# Antibody replacements against an odorant binding protein

The target is an odorant binding protein from Ditrysia: MTEEELKAEFTKHVMKCLKTNPVEMAELTNLQKLIVPQRNDVKCLLACAYKSEGLMTQDGLYNLEHAYKVAELTKNGDEKRLENGKKMSDLCSEVNKQKVSDGEKGCERAGLMFKCGVENAPKFGFKL

The starting Fv and first reference, numbered sequentially along each chain: VH: QITLKESGPTLVKPTQTLTLTCTFSGFSLSTLFTEESWIRQPPGKALEWLASIVGGYFKVYNPSLKSRLTVTKDTSKNQVVLTMTNMDPVDTATYYCARIDYPWGYYWGQGTLVTVSS VL: DIQMTQSPSSLSTSVGDRVTITCRASQDISKYLAWYQQKPGKAPKLLIYDADNLDSGVASRFSGSGSGTDFTFTISSLQPEDVATYFCQQTLRVRRTFGQGTKLEIK

In silico complex, binder last:
């Protein structure tokens, strides 16, 4: 699975989630530009997309097991790339230790997950 | 009122390149909320997905056919184009374009039969 | 790829009968499954999305259920116009995969 395919997969989940989590067009444009969302409705859209894709569990937690499967799927024969993907996943799983106020909805944690990905992916050699 | 129409040759010789065009008419040209796909169906057989454009930018291909396929989108003409190289008689099928306008719309073209023979 | 295994491959039954078709995914796809009807020479028509939601204008005799890997499509009372081939499709991944189809005929 290429990085472009992975982005397409996530984009599909976001688009499917617009049925239940509508947001203004400007907010979708901001997400595409990798701007960390401030609005709760955008964070809830991300939570829906993460749950739909599997990176967030149904009870609103970062799913490290799924993240490892994604790293395996995207290694493309490069074991250093696989190891870096797992290291990034381990780093971003730390969002599970942060206290959030919305429980299993996961909207706040989805914002933290998006922020972690945007800030750390380049450090591990991944293009967003 | 969205409609899709496939156009292109109905007869292609082995080894030739097939080019099919899907023309969209109707409402909503938002490239952020759509997925356009090419899917084929050999006579009497199952549907086979070929390629998609997601969100107007991200291209995904059937891995077994990826070396033969190119999909492009021209928003000024409201068209999606499929190119498939090195055609073979086993590629004889009805070719469909399809579109999903999130959150509500699922649309298929009527299909075009492409026959590959000498 | 997520493989979709559909059963039965064909079915012949009488008008008014209840029809049941099953679809199994090789991986957990949650509720992201669609059912299509296809008549000869026509494009597929969406009947059900997200496992159990009828598309607009679809007759209430059609229904779907299931989640995870096992899904069921039901026609509560078969009508003559329901003679068609029926397909499942996983809608979780952009890499679309389809069931092989079930050809439904009337005795």
């Amino acid at each position: 699975m290429t990085e472009e395919e992975l982005k397409a997969e996530f984009t599909k989940h976001v688009m499917k989630c617009l049925k239940t989590n509508p947001v203004e067009m400007a907010e979708l444009t901001n997400l595409q530009k990798l701007i960390v969302p401030q609005r709760n409705d955008v964070k809830c859209l991300l939570a829906c997309a993460y749950k739909s894709e599997g990176l967030m569990t149904q009870d609103g937690l970062y799913n490290l097991e799924h993240a490892y499967k994604v790293a395996e799927l995207t290694k493309n024969g490069d074991e250093k790339r696989l190891e870096n993907g797992k290291k990034m996943s381990d780093l971003c799983s730390e969002v599970n230790k942060q206290k959030v106020s919305d429980g299993e909805k996961g909207c706040e944690r989805a914002g933290l997950m998006f922020k972690c990905g945007v800030e750390n992916a380049p450090k591990f050699g991944f293009k967003l | 009122q969205i409609t899709l129409k496939e156009s292109g040759p109905t007869l292609v010789k082995p080894t030739q390149t097939l080019t099919l065009t899907c023309t969209f008419s109707g409402f909503s040209l938002s490239t952020l909320f759509t997925e356009e796909s090419w899917i084929r169906q050999p006579p009497g057989k199952a549907l086979e997905w070929l390629a998609s454009i997601v969100g107007g930018y991200f291209k995904v291909y059937n891995p077994s056919l990826k070396s033969r396929l190119t999909v492009t989108k021209d928003t000024s003409k409201n068209q999606v184009v499929l190119t498939m190289t090195n055609m073979d008689p086993v590629d004889t099928a009805t070719y469909y374009c399809a579109r999903i306008d999130y959150p509500w719309g699922y649309y298929w073209g009527q299909g075009t039969l492409v026959t590959v023979s000498s | 790829d997520i493989q979709m295994t559909q059963s039965p491959s064909s079915l012949s039954t009488s008008v008014g009968d209840r029809v049941t078709i099953t679809c199994r995914a090789s991986q957990d796809i949650s509720k992201y499954l669609a059912w299509y009807q296809q008549k000869p020479g026509k494009a597929p028509k969406l009947l059900i999305y997200d496992a159990d939601n009828l598309d607009s204008g679809v007759a209430s005799r059609f229904s779907g259920s299931g989640s995870g890997t096992d899904f069921t499509f039901t026609i509560s009372s078969l009508q003559p116009e329901d003679v068609a081939t029926y397909f499942c499709q996983q809608t979780l991944r952009v890499r679309r995969t389809f069931g092989q189809g079930t050809k439904l005929e009337i005795k």

All structures and binding outcomes here are computed predictions rather than measurements.

## Mutant 1

Will the target be bound less tightly after VH Val54Leu + VH Lys59Asn?

Yes, the prediction is less tightly. In the reference, VH Val54 rests against target Ala8 and Thr11, while the VH Lys59 backbone hydrogen-bonds to target Glu4. The mutant cannot be placed reliably, so its contacts offer no explanation.

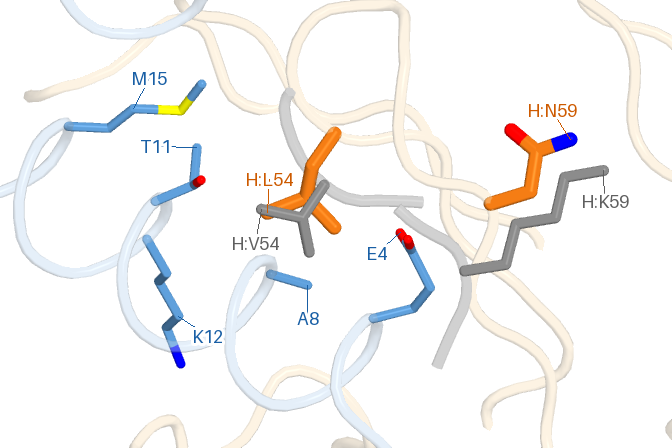
VH Val54Leu + VH Lys59Asn near target Glu4, Ala8 and Thr11, with old side chains gray, new ones orange and target residues blue. Each close-up shows one of several predicted models, with close polar atoms joined by dashes; the text follows the consensus of the predictions, so the two can differ.

## Mutant 2

If the reference acquires VH Lys59Asn alone, which way does binding move?

Probably nowhere: predicted binding stays flat. The hydrogen bond to target Glu4 uses the backbone and survives, and VH Tyr57 gains contact with target Gln32. This implicates VH Val54Leu in the previous loss, perhaps because leucine crowds the target helix.

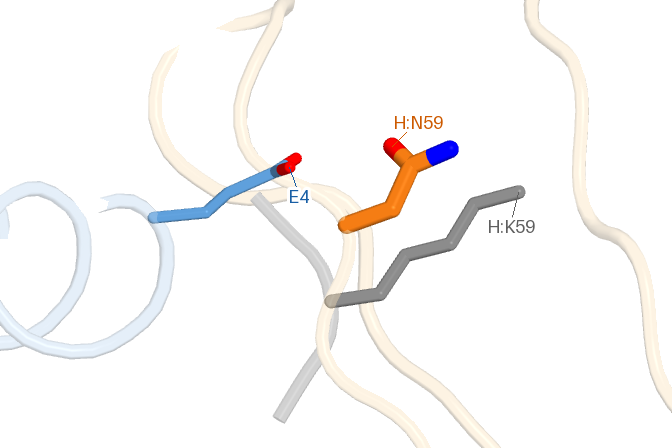
VH Lys59Asn beside target Glu4.

## Mutant 3

Would VL Val94Arg be worth keeping?

No, predicted binding declines. Valine lies against target Glu9 and Lys12, with a backbone hydrogen bond to Glu9. No dependable pose emerges for arginine, whose length and positive charge may fit poorly beside that lysine.

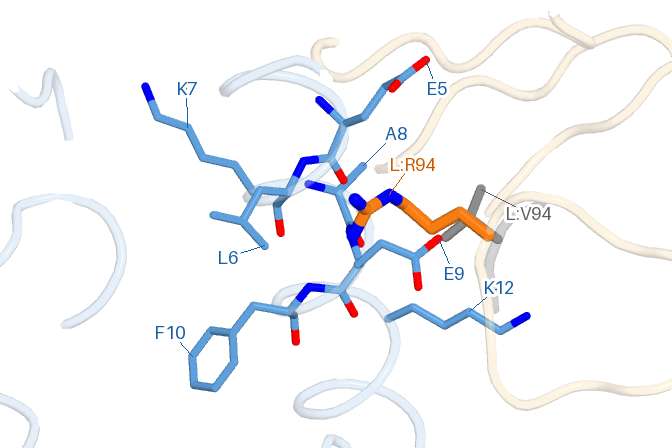
VL Val94Arg laid onto the reference pose, near target Ala8, Glu9 and Lys12.

## Mutant 4

What's the binding verdict on VH Phe33Thr?

Favorable: predicted binding is far stronger, and this becomes the reference. Phenylalanine touches target Leu18, Met25 and Leu28; threonine keeps only Leu18. However, VH Leu32 now reaches target Met25 and Thr29, and target Lys12 trades a hydrogen bond with the VL Thr91 backbone for a salt bridge with VH Glu35. The smaller side chain may let its neighbors settle closer.

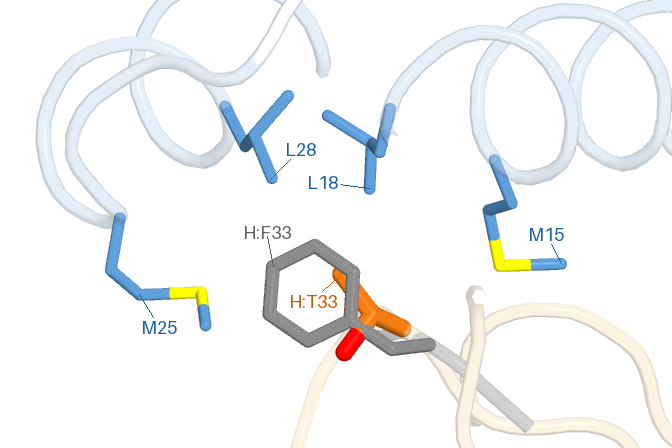
VH Phe33Thr with target Leu18, Met25 and Leu28.

## Mutant 5

Would you estimate that VH Pro103Leu improves, impairs or maintains binding?

It is predicted to impair it. Contact shifts from target Lys19 to Leu18, and VL Asp50 moves its salt bridge from target Lys19 to Lys16. Target Lys12 loses its bonds to VH Glu35 and Tyr102, gaining one to the VL Leu92 backbone. In this background, that exchange seems costly.

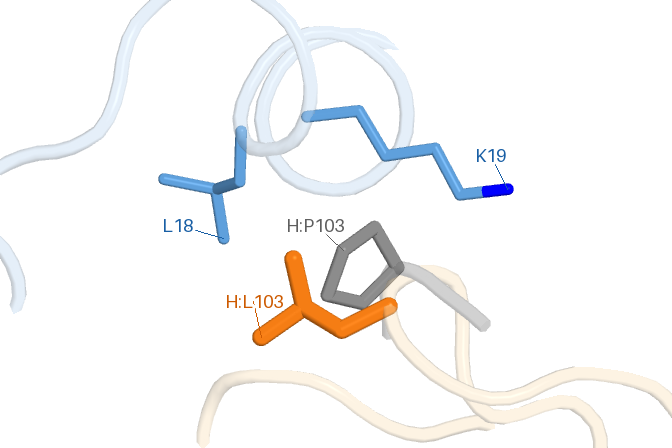
VH Pro103Leu with target Leu18 and Lys19.

## Mutant 6

Will the target be held less tightly after VL Tyr32Arg?

Yes, modelled binding weakens. Both side chains lie against target Lys16, but arginine brings a positive charge close to it, making repulsion a likely cause. VH Tyr57 also loses contact with target Gln32.

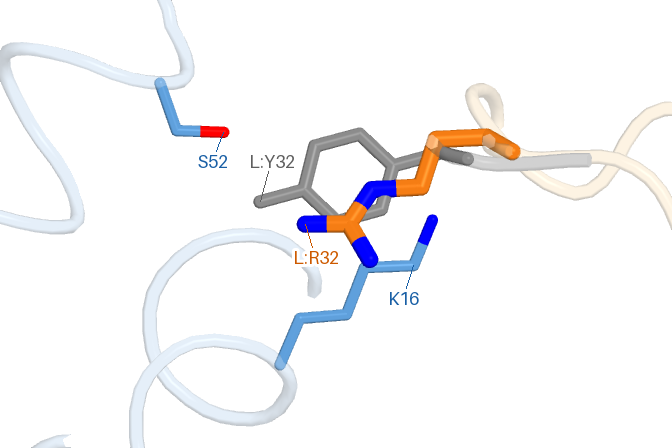
VL Tyr32Arg with target Lys16 and Ser52.

## Mutant 7

Suppose the reference acquires VH Leu32Phe + VH Phe58Ile: where does binding go?

It is expected to stay level. VH Phe32 keeps target Met25 but loses Thr29, while VH Ile58 keeps target Lys7, Ala8 and Thr11 but loses Glu4. The VH Lys59 bond to target Glu4 disappears, and VH Thr33 gains target Met15. Both positions appear to tolerate another hydrophobic shape.

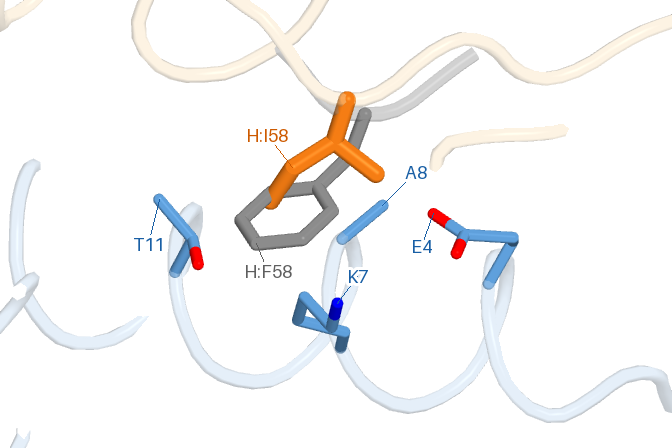
VH Phe58Ile with target Glu4, Lys7, Ala8 and Thr11.

## Mutant 8

If adopted, would VH Thr33Met + VL Asp50Glu be worth keeping?

No, computed binding declines. Methionine extends beyond target Leu18 to Thr11, Val14, Met15 and Leu28, yet the bridge from VH Glu35 to target Lys12 breaks. VL Glu50 also lacks aspartate's bridge to target Lys19. Either replacement could be responsible, though the result fits a preference for a small VH residue 33.

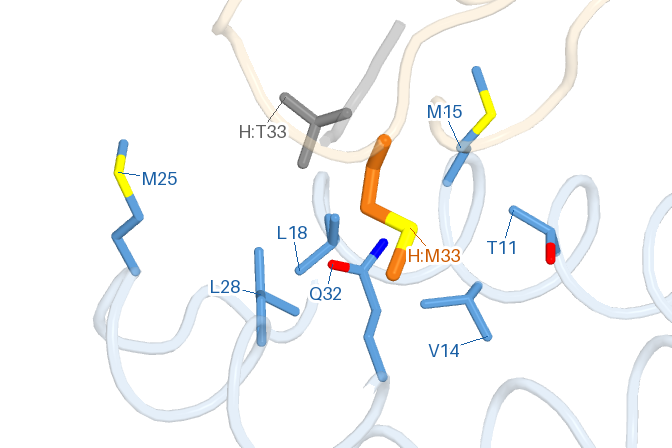
VH Thr33Met with target Thr11, Val14, Met15, Leu18 and Leu28.

## Mutant 9

What's the verdict on VH Tyr57Lys + VL Tyr32Glu?

Favorable: predicted binding strengthens, giving a new reference. VL Glu32 turns simple contact with target Lys16 into a salt bridge. VH Lys57 only grazes target Glu4 and Gln32, the latter being tyrosine's former partner, and VL Arg93 loses its bridge to target Glu9. The new charge pair plausibly helps, although neither replacement is tested alone.

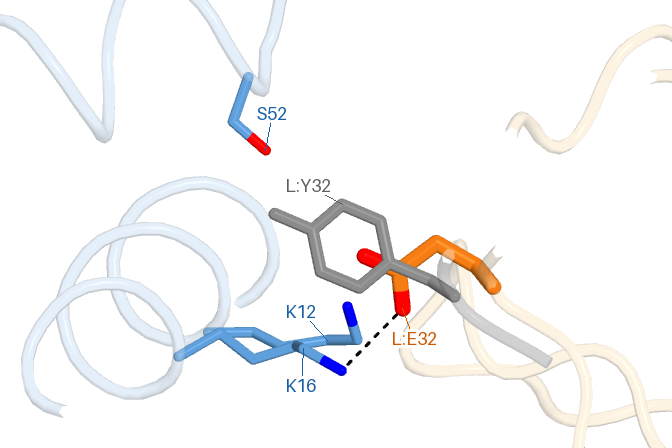
VL Tyr32Glu with target Lys12, Lys16 and Ser52.

## Mutant 10

Does VH Ser30Arg + VL Val94Ala improve, impair or maintain binding?

It is predicted to maintain it. VH residue 30 loses contact with target Met25. VL Ala94 gives up valine's packing against target Ala8, Glu9 and Lys12 but preserves the backbone bond to Glu9. A new salt bridge from VL Arg95 to target Glu5 may compensate.

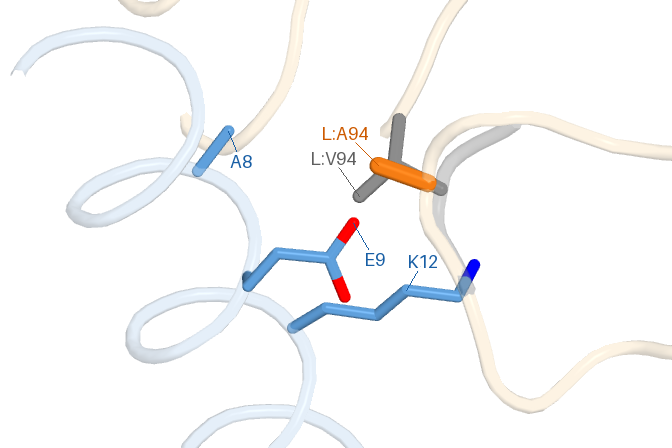
VL Val94Ala with target Ala8, Glu9 and Lys12.

## Mutant 11

Will the target be bound less tightly after VH Tyr61His?

No, about equally tightly in the prediction. Tyrosine only brushes target Glu5, and histidine makes no lasting contact, suggesting a peripheral position. VH Leu32 loses target Leu28 without evident cost.

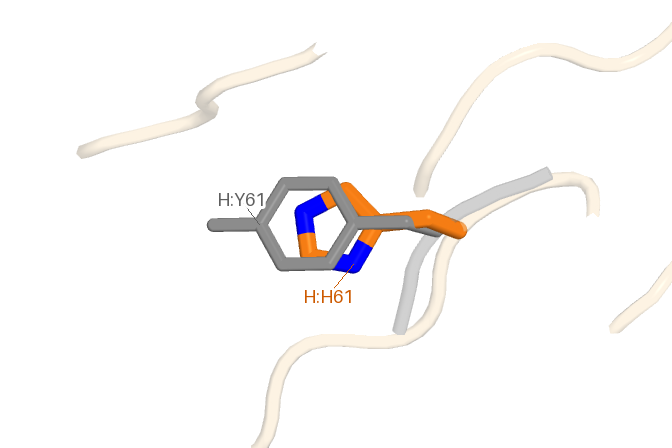
VH Tyr61His, with no target residue close enough to draw.

## Mutant 12

If the reference takes on VH Glu36Asp + VH Pro103Leu, which way does binding move?

Upward, by prediction, and both replacements enter the reference. Neither acid at VH position 36 steadily contacts the target. VH Leu103 keeps proline's contact with target Leu18 but releases target Lys19, as do VH Trp104 and VL Asp50. VH Lys57 gains a hydrogen bond to the backbone of target Gln32.

Since leucine alone fares worse in mutant 5, the difference may come from VH Asp36 or from the replacements adopted in between. The contacts do not settle which.

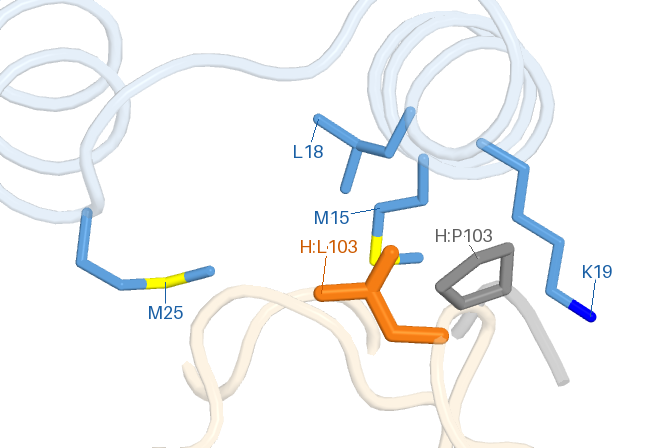
VH Pro103Leu with target Met15, Leu18, Lys19 and Met25.

## Mutant 13

Would VH Lys57Ser + VL Glu32Gln be worth adopting?

No, modelled binding falls. Serine still hydrogen-bonds to target Gln32, while glutamine reduces the salt bridge with target Lys16 to a hydrogen bond. That lost attraction may outweigh a new bridge from VH Lys66 to target Glu5, though serine could also contribute to the decline.

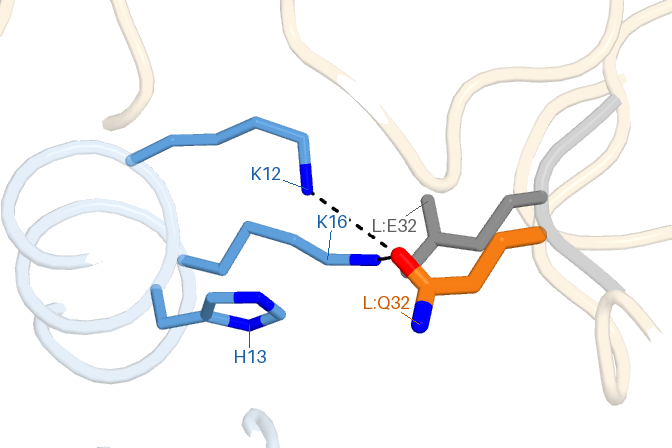
VL Glu32Gln with target Lys12, His13 and Lys16.

## Mutant 14

What's the binding verdict on VH Val54Lys + VH Phe58Arg?

Unfavorable: predicted binding is far weaker. Valine and phenylalanine together cover target Glu4, Lys7, Ala8 and Thr11. The mutant's placement is uncertain, but two long, charged side chains probably suit this close packing poorly, especially near target Lys7.

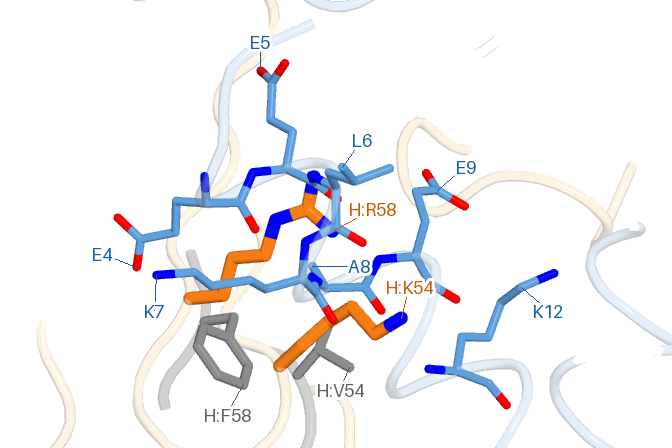
VH Val54Lys + VH Phe58Arg laid onto the reference pose, near target Glu4, Lys7, Ala8 and Lys12.

## Mutant 15

Would you expect VL Arg93Glu to improve, impair or maintain binding?

Computed binding is roughly maintained. Arginine leans on target Glu9, whereas glutamate scarcely reaches target Glu9 and Lys12. VL Val94 loses target Ala8, and VH Lys66 gains a bridge to target Glu5. Positive charge at VL position 93 appears dispensable.

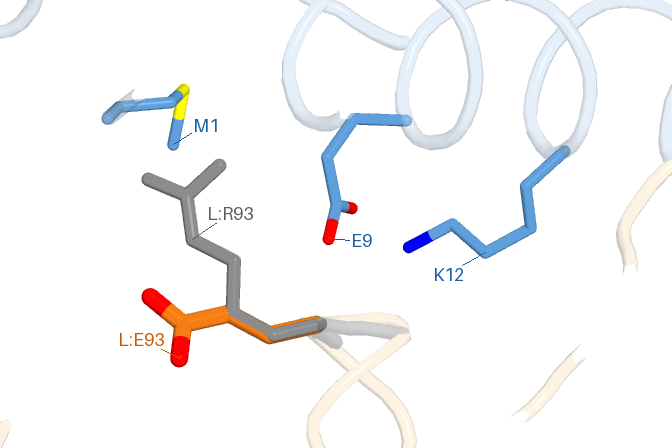
VL Arg93Glu with target Met1, Glu9 and Lys12.

## Mutant 16

Will the target be held less tightly after VH Gly55Ser + VL Val94Leu?

No, predicted binding is about equal. Serine hydrogen-bonds to target Gln32, as glycine's backbone does. Leucine preserves valine's contacts with target Ala8, Glu9 and Lys12, including the backbone bond, which may explain why little changes.

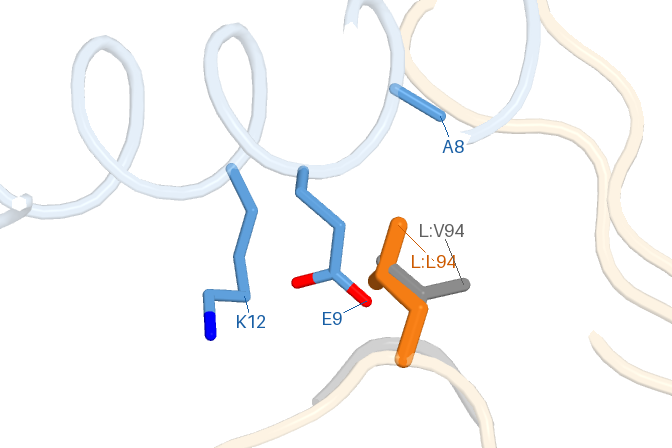
VL Val94Leu with target Ala8, Glu9 and Lys12.

## What this target wants

Mutant 12 is the best overall, with predicted binding far stronger than at the start. It carries VH Phe33Thr + VH Glu36Asp + VH Tyr57Lys + VH Pro103Leu + VL Tyr32Glu.

Its sequence: VH: QITLKESGPTLVKPTQTLTLTCTFSGFSLSTLTTEDSWIRQPPGKALEWLASIVGGKFKVYNPSLKSRLTVTKDTSKNQVVLTMTNMDPVDTATYYCARIDYLWGYYWGQGTLVTVSS VL: DIQMTQSPSSLSTSVGDRVTITCRASQDISKELAWYQQKPGKAPKLLIYDADNLDSGVASRFSGSGSGTDFTFTISSLQPEDVATYFCQQTLRVRRTFGQGTKLEIK

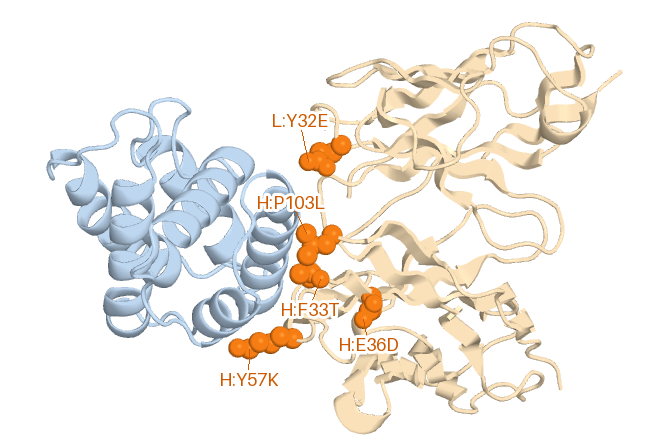
The final complex, with the target pale blue, the binder pale orange and side chains that differ from the start as orange spheres.

The predictions favor a small side chain such as threonine at VH position 33, beside target Leu18, with a hydrophobic VH residue 32 covering target Met25. They also favor valine at VH position 54 and a hydrophobic VH residue 58 against the helix around target Ala8.

Target Lys16 appears best matched by acids, VL Glu32 and Asp50, while VH Tyr102 lies along target Lys12, Met15 and Lys16. VL position 94 bonds to target Glu9 through its backbone and accepts alanine, valine or leucine in the combinations tried. Leucine at VH position 103 depends on its background.

The predictions argue against bulk at VH positions 33 and 54, arginine at VL positions 32 or 94, and paired positive charges at VH positions 54 and 58.